# Substitutions in an antibody Fv against an Hpt domain

The target was an Hpt domain-containing protein from Aliikangiella.

Target sequence, possibly one domain of the protein: MSELLDEQVVNELKDIMGDDLGVLMETFITDSHDKINELESIIYGADNDAIRRLAHSLKGSSKNIGANQLADKCERLEHDARNEKLGDRQAYFDAICESFDLTKTGIEGLLQS

Starting Fv, numbered sequentially along each chain: VH: QVQLVQSGAEVKKPGSSVKVSCKASGGTISSSGFSWVRQAPGQGLEWMGWILTKSGVTNYAQKFQGRVIITADESSNTAYMELNSLKSEDTAVYYCAKIYKDDDYSSDSSSYMALDIWGQGTMVTVSS VL: DIVLTQTPLSLPVSLGDQASISCRSSQSVVYSSGINALHWYLQKPGQSPKLLIYKVSNRFSGVPDRFSGSGSGTDFTLKISRVEAEDLGVYFCSQLDYTLTLTFGAGTKLELK

A model of the two together, with the target as the first chain:
């Protein structure tokens, strides 16, 4: 199941990395987990620019591997943090965590095939 | 043989932007991408970012994040690099380079971002 | 971020000499297939860089066999068995890391004594 990963992006990355696409995907999981842990520590705080920068970073990483749903959730958080219109902060965090878990499932399916 | 032809030299004032084009000619672009690399006078090579041509996915060096925008138009076989908020230290020759894709059916077909074809370079001078 | 340290920065030679150029990476990047994404380029005076060797030891098309690359982990070497006038210029190593970030060494200038 790779509908959680953009097939065209994955195919282009495979052209570059060959059988080592898995190393890229595992690095993404580790780095994103760390970013999500950092987000958890700051999401209820007053520093909207820190939240914006972290959302921007995770969005970029997600796009790089074709994780468009996760990128979209990060974009929404980034946009609202930039405009100082953060509403339900738990909702932003939960959406990102859920999309990340789905993305991990998609990556696991990709690497086992 | 594919060749990469870049737009001409530019003289810019600090604070302005520059957009350099890079057109593939003499063949078709394979399903690969481009990297942008700059070289300040008398200095080494500095990677700026890459783009994958079909998807448009980009990755930028952290130093340039927020100032560089790399795009591609697959239909015209052209890549672009835009650098904003120019400073005097941005004076450099800017190269586009094609990501190598080995057409051989050998066991090691992937290039891991080796850059096989380079444009002629575009001198961008930033001065008051 | 990975730092590539090239030594020497300047290498004076006589034509016909053997030359050896080192590239040391601050971090080992070995993909699951055993591949190191370490490449070598030559930039002749007034010219664009040209690919010489990719993935440590693979000579690019048209590159003479007097050029050879070796190494693994963090230590890589480019050797020229008999330097010719057309080999003069600046040699750069580059490496792709697990986040698809390219890094270049500072360069080694091969020049006549």
């Amino acid at each position: 199941m790779s509908e959680l990963l953009d097939e065209q992006v994955v195919n282009e990355l495979k052209d570059i990395m060959g059988d080592d696409l898995g190393v890229l995907m595992e690095t993404f999981i580790t780095d994103s987990h760390d970013k999500i842990n950092e987000l958890e520590s700051i999401i209820y705080g007053a520093d909207n620019d820190a939240i914006r920068r972290l959302a921007h970073s995770l969005k970029g990483s997600s796009k790089n591997i074709g994780a468009n749903q996760l990128a979209d959730k990060c974009e929404r958080l980034e946009h609202d943090a930039r405009n100082e219109k953060l509403g339900d902060r738990q909702a932003y965090f939960d959406a990102i965590c859920e999309s990340f878990d789905l993305t991990k499932t998609g990556i696991e399916g990709l690497l086992q095939s | 043989q594919v060749q990469l032809v870049q737009s001409g030299a530019e003289v810019k004032k600090p604070g302005s932007s520059v957009k350099v084009s890079c057109k593939a000619s003499g063949g078709t672009i394979s399903s690969s991408g481009f990297s942008w690399v700059r070289q300040a006078p008398g200095q080494g090579l500095e990677w700026m970012g890459w783009i994958l041509t079909k998807s448009g996915v980009t990755n930028y060096a952290q130093k340039f994040q927020g100032r560089v925008i790399i795009t591609a138009d697959e239909s015209s076989n052209t890549a672009y690099m835009e650098l904003n908020s120019l400073k005097s230290e941005d004076t450099a020759v800017y190269y586009c380079a094609k990501i190598y894709k080995d057409d051989d059916y050998s066991s090691d077909s992937s290039s891991y971002m080796a850059l096989d074809i380079w444009g002629q370079g575009t001198m961008v001078t930033v001065s008051s | 971020d990975i730092v590539l340290t090239q030594t020497p920065l300047s290498l004076p030679v006589s034509l016909g000499d053997q030359a050896s150029i080192s590239c040391r990476s601050s971090q080992s990047v070995v993909y699951s297939s055993g591949i190191n994404a370490l490449h070598w380029y030559l930039q002749k005076p007034g010219q664009s860089p040209k690919l010489l060797i990719y993935k440590v030891s693979n000579r690019f098309s048209g590159v003479p066999d007097r050029f050879s690359g070796s190494g693994s982990g963090t230590d890589f070497t480019l050797k020229i068995s008999r330097v010719e006038a057309e080999d003069l210029g600046v040699y750069f190593c580059s490496q792709l890391d697990y986040t698809l970030t390219l890094t270049f060494g500072a360069g080694t200038k091969l020049e006549l004594k």

All structures and effects on binding below were predicted by computer, and none was measured.

## Mutant 1

Heavy-chain Ser110 to Trp, together with light-chain Tyr31 to Ser, was predicted to leave binding about the same. In CDR-H3, Trp110 gave up serine's hydrogen bonds to the backbone of target Asp15 and Gly18 but spread across target Asp15 through Asp19. In CDR-L1, removing the tyrosine ring cost packing against target Met17, Asp20 and Val23. Gains and losses may have cancelled, and the starting design remained the parent sequence.

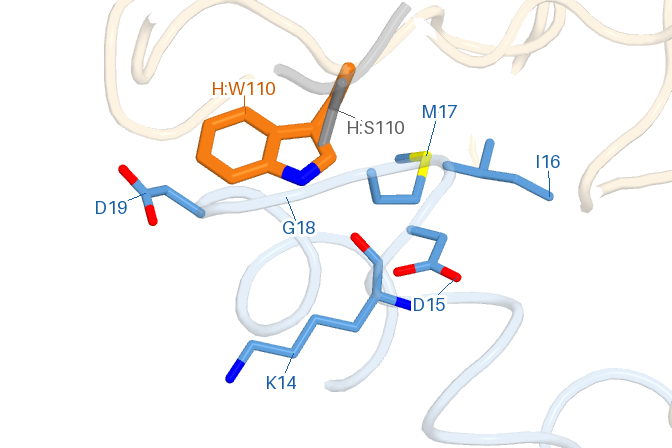
Heavy-chain Ser110 to Trp beside target Lys14 through Asp19, with the old side chain gray, the new one orange and target residues blue. Dashes in these pictures mark polar contacts in a single prediction; a bond that most other predictions lack is treated as absent in the text.

## Mutant 2

Combining heavy-chain Ser55 to Leu with heavy-chain Met113 to Ile was expected to hurt badly. Ser55, in CDR-H2, had touched target Val9 and hydrogen-bonded to target Glu12 through both backbone and side chain, while Met113, in CDR-H3, had rested on target Ile16. Leucine lacks serine's hydroxyl, but the mutant could not be placed reliably on the target, so the cause stayed uncertain. Both substitutions were dropped.

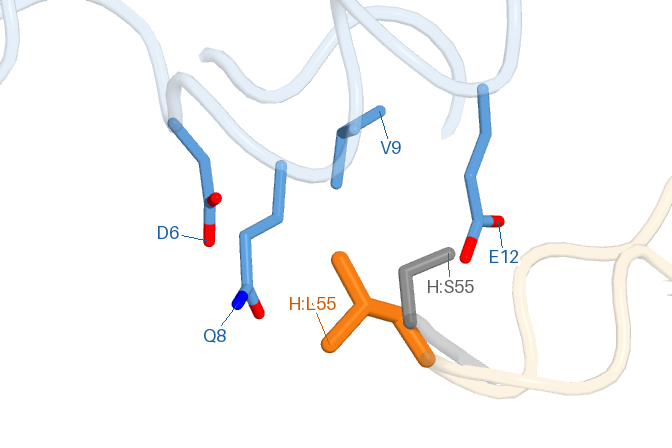
Heavy-chain Ser55 to Leu near target Gln8, Val9 and Glu12.

## Mutant 3

Heavy-chain Lys54 to Arg and light-chain Ile35 to Met made little predicted difference. Arg54, in CDR-H2, preserved the backbone hydrogen bonds to target Gln8 and Glu12, as might be expected of bonds that need no particular side chain, and added packing against Glu12. Light-chain position 35 only grazed target Asp20 with either residue. The parent sequence stayed.

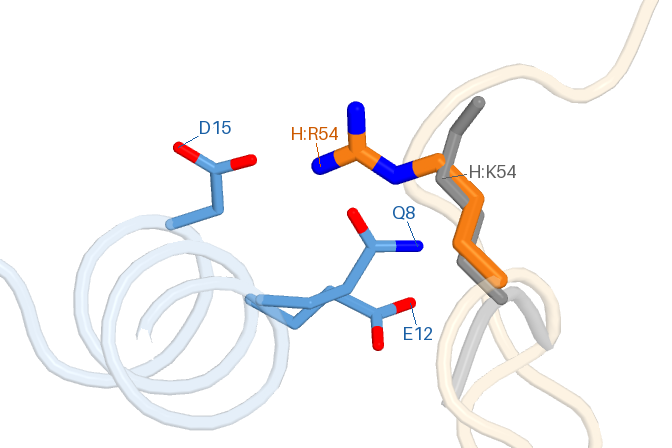
Heavy-chain Lys54 to Arg with target Gln8, Glu12 and Asp15.

## Mutant 4

On its own, heavy-chain Ser55 to Asn was predicted to weaken binding sharply. Asparagine still touched target Val9, but both hydrogen bonds to target Glu12 disappeared, as did the one from the backbone of heavy-chain Thr53. Polarity alone was evidently not enough: serine's short reach probably let the loop gather closely around the carboxylate. Serine was retained.

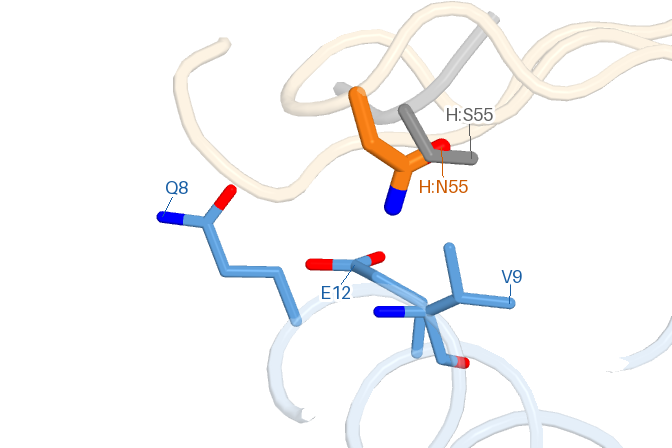
Heavy-chain Ser55 to Asn beside target Gln8, Val9 and Glu12.

## Mutant 5

Heavy-chain Asn59 to Tyr was expected neither to help nor to hurt. Both side chains merely brushed target Asn64, so the ring added little to this part of CDR-H2. Elsewhere, heavy-chain Ser31 gained a hydrogen bond to target Asp15, while heavy-chain Met113 lost its contact with target Ile16. The substitution was not kept.

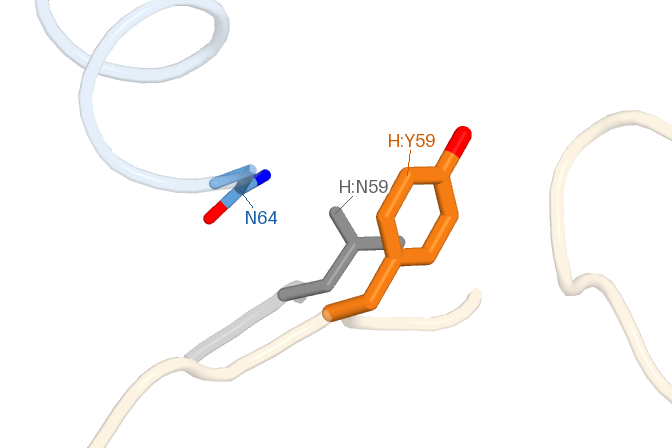
Heavy-chain Asn59 to Tyr near target Asn64.

## Mutant 6

Pairing heavy-chain Ser55 to Gln with light-chain Ser33 to Gly was predicted to destabilize the complex. Gln55 found a hydrogen bond to target Gln8, but it and heavy-chain Thr53 no longer bonded to target Glu12. In CDR-L1, Gly33 lost both hydrogen bonds that serine had made to target Asp20. Two acidic residues thus lost partners, and either loss could have mattered. The parent sequence was unchanged.

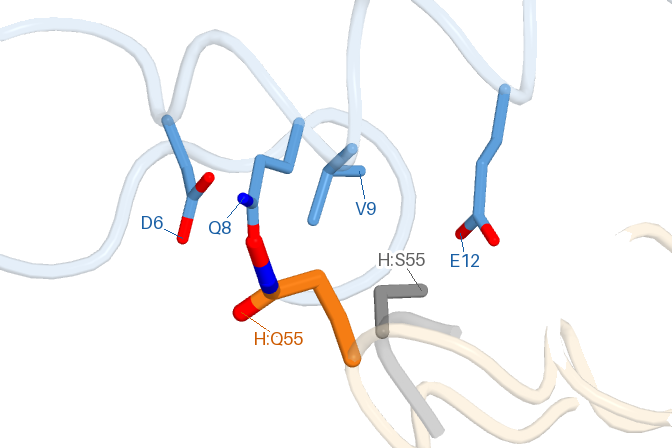
Heavy-chain Ser55 to Gln with target Gln8, Val9 and Glu12.

## Mutant 7

Heavy-chain Met113 to Phe plus light-chain Ser32 to Trp was predicted to strengthen binding. Phe113 stayed against target Ile16. Trp32, in CDR-L1, kept the backbone hydrogen bond to target Asp20 and traded the side-chain one for packing against target Gly22, Val23 and Glu26.

Other contacts appeared too: heavy-chain Ile99 met target Ile16, heavy-chain Ser111 formed a backbone-to-backbone hydrogen bond with that residue, and light-chain Leu96 reached target Met17. Better burial of nonpolar surface was a plausible explanation, though neither substitution could be credited alone. This mutant became the parent sequence.

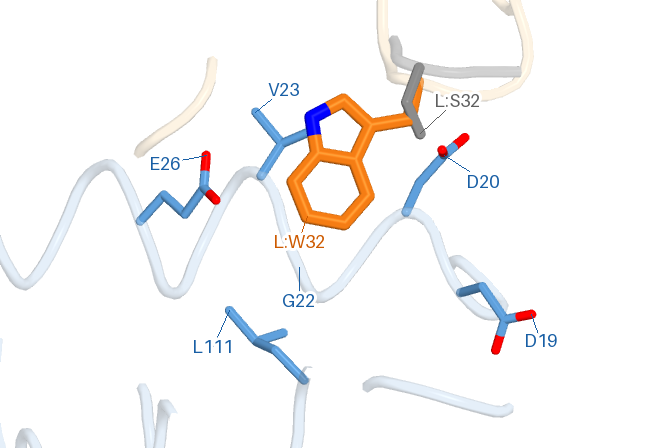
Light-chain Ser32 to Trp near target Asp20, Gly22, Val23 and Glu26.

## Mutant 8

Light-chain Trp32 to Tyr was expected to hurt. Tyrosine kept the backbone hydrogen bond to target Asp20 and lay against Asp20 and Val23, but no longer covered target Gly22 or Glu26. A framework hydrogen bond from heavy-chain Gln65 to target His56 also vanished. Tryptophan's broader double ring seemed to suit this surface better, and it stayed.

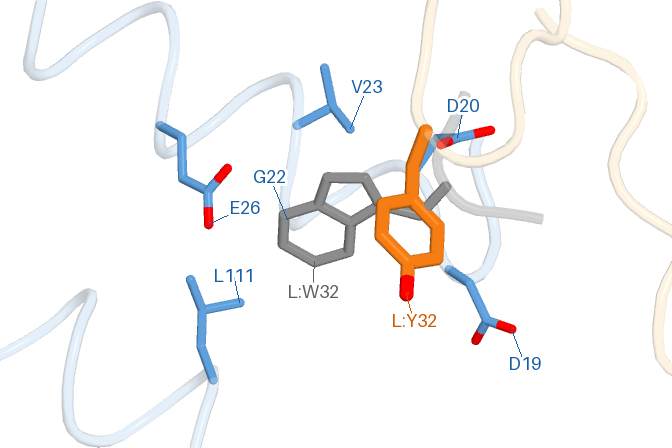
Light-chain Trp32 to Tyr beside target Asp20, Gly22, Val23 and Glu26.

## Mutant 9

Light-chain Leu96 to Ala was predicted to weaken binding. The CDR-L3 leucine had reached target Met17, whereas alanine made no lasting contact with the target. Shortening the side chain probably left a gap beside the hydrophobic methionine, so leucine was retained.

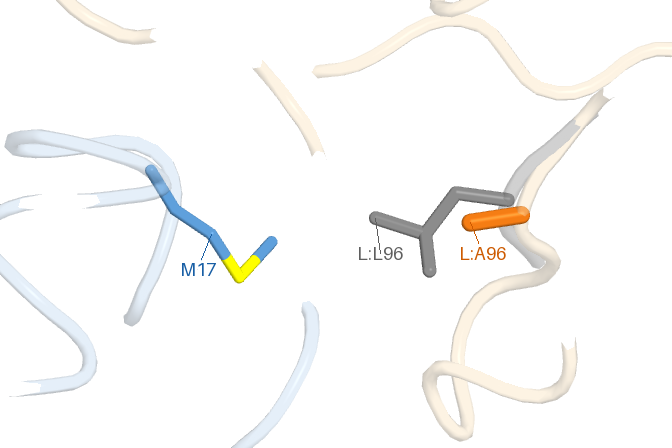
Light-chain Leu96 to Ala next to target Met17.

## Mutant 10

With heavy-chain Asn59 to Thr and heavy-chain Ser110 to Ile, the complex was predicted to be strongly destabilized. Thr59 preserved a hydrogen bond that Asn59 now made to target Asn64, but lost the accompanying packing. Ile110 widened its position's contact from target Met17 to include Ile16 and Gly18. However, heavy-chain Tyr112 lost its hydrogen bonds to the backbone of target Ile16 and Met17.

Bulk alone was an unlikely cause, since mutant 1 had tolerated tryptophan at 110. Isoleucine's branching close to the backbone may have shifted CDR-H3, although Thr59 could also have contributed. Neither substitution was carried forward.

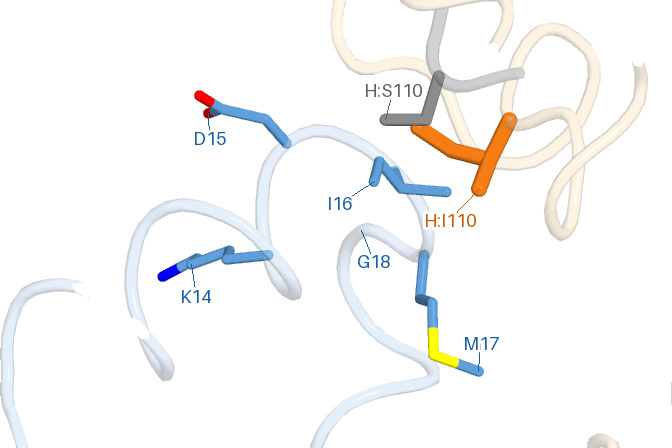
Heavy-chain Ser110 to Ile with target Ile16, Met17 and Gly18.

## Mutant 11

Heavy-chain Ser111 to Ile, made with light-chain Leu100 to Ser, was predicted to weaken binding severely. In the parent sequence, Ser111 had bonded backbone-to-backbone with target Ile16, and Leu100, in CDR-L3, had leaned on target Leu24. No trustworthy binding arrangement emerged for the mutant. Crowding in CDR-H3 and loss of a hydrophobic contact were both possible causes, and the pair was discarded.

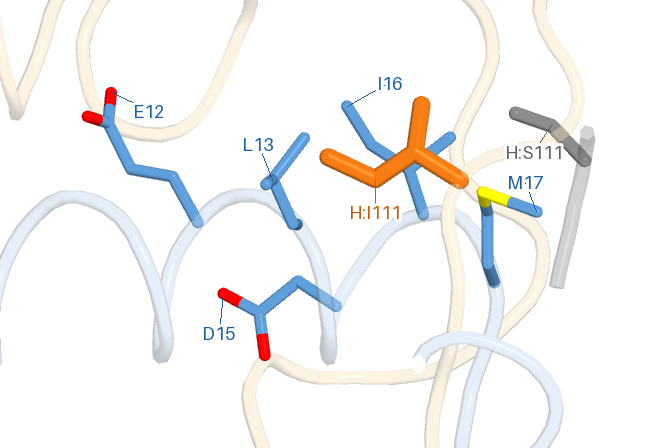
Heavy-chain Ser111 to Ile, overlaid on the parent's pose, near target Leu13, Ile16 and Met17.

## Mutant 12

Heavy-chain Ser55 to Ile and heavy-chain Ile99 to Met were together expected to hurt greatly. The mutant's position on the target was too uncertain to read contacts from. Isoleucine could not supply serine's hydroxyl to target Glu12, consistent with the earlier results at 55, but replacing Ile99 might also have disturbed CDR-H3 packing against target Ile16. The parent sequence stood.

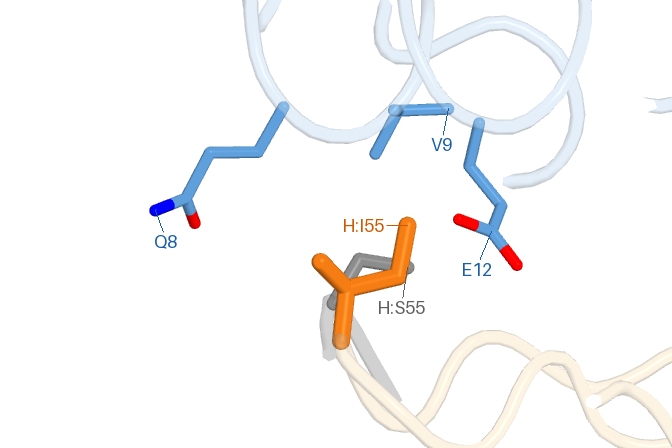
Heavy-chain Ser55 to Ile beside target Gln8, Val9 and Glu12.

## Mutant 13

Heavy-chain Tyr112 to Asp was predicted to stabilize the complex. Aspartate kept the backbone-to-backbone hydrogen bond with target Ile16 and still touched target Met17 and Asp20. Yet it lost tyrosine's hydrogen bonds to those two residues and placed a negative charge near Asp20, which is normally unfavorable.

Heavy-chain Phe113 gained contact with target Leu13, and light-chain Trp32 with target Asp19, so the smaller residue may have let its neighbors settle. Still, the contacts did not clearly explain the gain. Asp112 entered the parent sequence.

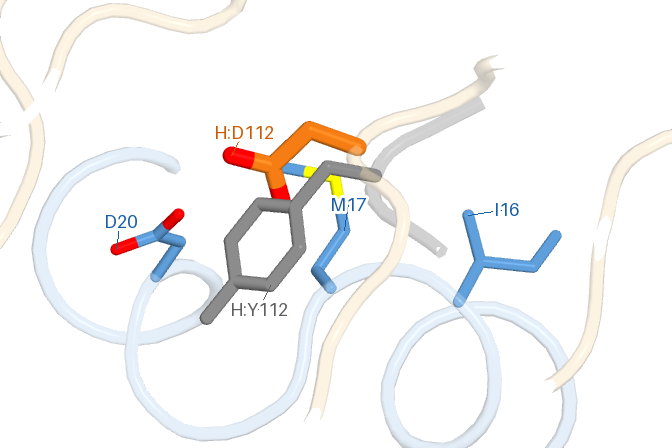
Heavy-chain Tyr112 to Asp with target Ile16, Met17 and Asp20.

## Mutant 14

Together, heavy-chain Val57 to Thr and heavy-chain Ser107 to Asp were expected to help. Both sat at the margin of the interface. Thr57, in CDR-H2, only skimmed target Val9 and Lys63, much as valine had, and Asp107, in CDR-H3, lost serine's faint contact with target Asp19. Light-chain Trp32 gained packing against target Met17, while light-chain Tyr31 lost its packing on target Met17, Asp20 and Val23. These shifts offered no clear reason for the improvement. Both substitutions were carried forward.

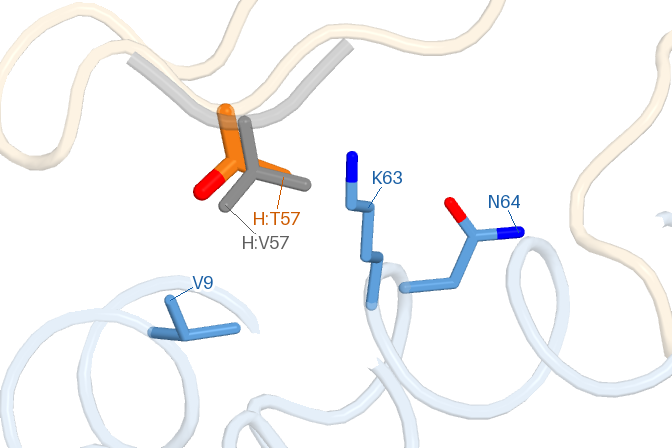
Heavy-chain Val57 to Thr near target Val9, Lys63 and Asn64.

## Mutant 15

Light-chain Leu100 to Tyr was predicted to destabilize the complex. Leucine had fitted against target Met17, Leu24 and Asn64. Tyrosine kept Leu24 and reached target Leu13, Leu21 and Ile65, but left Met17 and Asn64. Light-chain Trp32 also lost Met17, though heavy-chain Asp112 and light-chain Leu96 picked it up. The larger ring and its polar hydroxyl may have fitted poorly among these nonpolar residues, and leucine stayed.

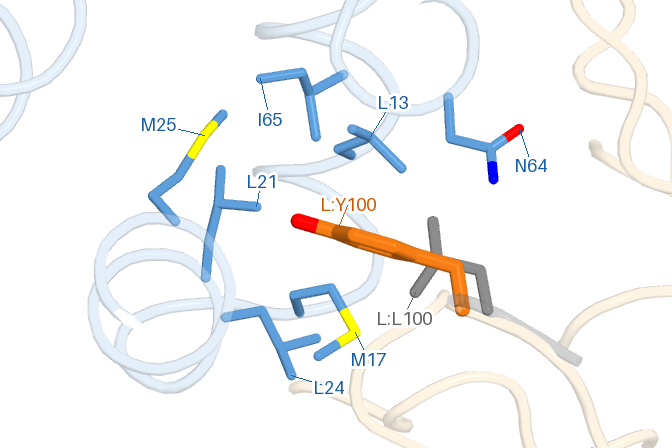
Light-chain Leu100 to Tyr among target Leu13, Met17, Leu21, Leu24 and Ile65.

## Mutant 16

Heavy-chain Leu52 to Asn was expected to hurt severely. The CDR-H2 leucine had lain against target Glu12 and Leu13, and without it no dependable pose was found. Asparagine is similar in size but polar, which suggested that this site needed a hydrophobic side chain. The substitution was rejected.

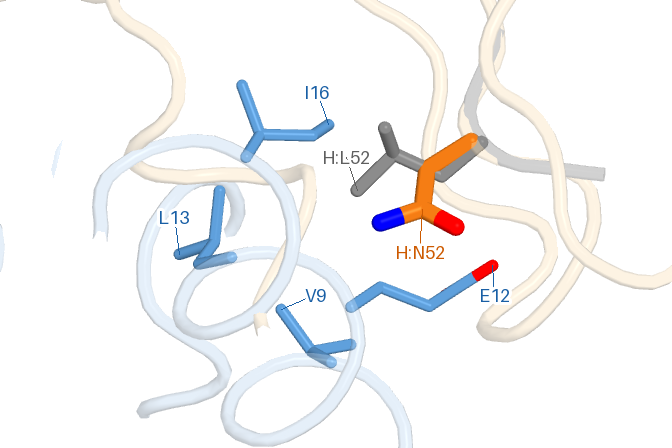
Heavy-chain Leu52 to Asn, overlaid on the parent's pose, near target Val9, Glu12, Leu13 and Ile16.

## The resulting design

The best design was mutant 14, which was predicted to bind far better than the starting Fv and had a confidently modelled interface. It carried heavy-chain Val57 to Thr, Ser107 to Asp, Tyr112 to Asp and Met113 to Phe, plus light-chain Ser32 to Trp.

Its sequence: VH: QVQLVQSGAEVKKPGSSVKVSCKASGGTISSSGFSWVRQAPGQGLEWMGWILTKSGTTNYAQKFQGRVIITADESSNTAYMELNSLKSEDTAVYYCAKIYKDDDYSDDSSSDFALDIWGQGTMVTVSS VL: DIVLTQTPLSLPVSLGDQASISCRSSQSVVYWSGINALHWYLQKPGQSPKLLIYKVSNRFSGVPDRFSGSGSGTDFTLKISRVEAEDLGVYFCSQLDYTLTLTFGAGTKLELK

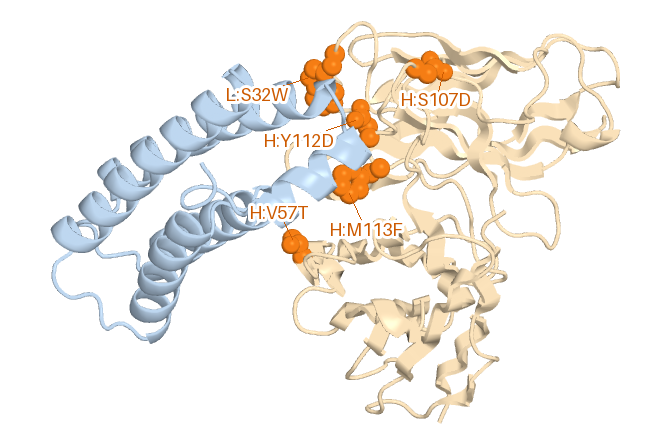
The whole final complex, with the target pale blue, the binder pale orange and side chains that differ from the start as orange spheres.

## What the predictions favored for this target

The predictions favored hydrophobic cover for target Leu13, Ile16, Met17, Val23 and Leu24. Heavy-chain Leu52, Ile99 and Phe113 and light-chain Trp32 and Leu100 supplied it. Single substitutions supported leucine at heavy-chain 52 and light-chain 96 and 100, and tryptophan over tyrosine at light-chain 32.

Polar contacts framed that patch. Target Glu12 was best served by the small hydroxyl side chain of heavy-chain Ser55, and every mutant that replaced it fared worse. The backbones of heavy-chain Ser111 and Asp112 bonded to target Ile16, with aspartate preferred to tyrosine at 112 for unclear reasons. Heavy-chain Lys101 and light-chain Lys55 formed salt bridges with target Asp15 and Asp20, respectively, though neither lysine was varied.

The predictions argued against enlarging heavy-chain Ser55, making heavy-chain Leu52 polar, shortening light-chain Leu96 or putting tyrosine at light-chain 100. More tentatively, since each came with a second substitution, they also disfavored isoleucine at heavy-chain 110 and 111.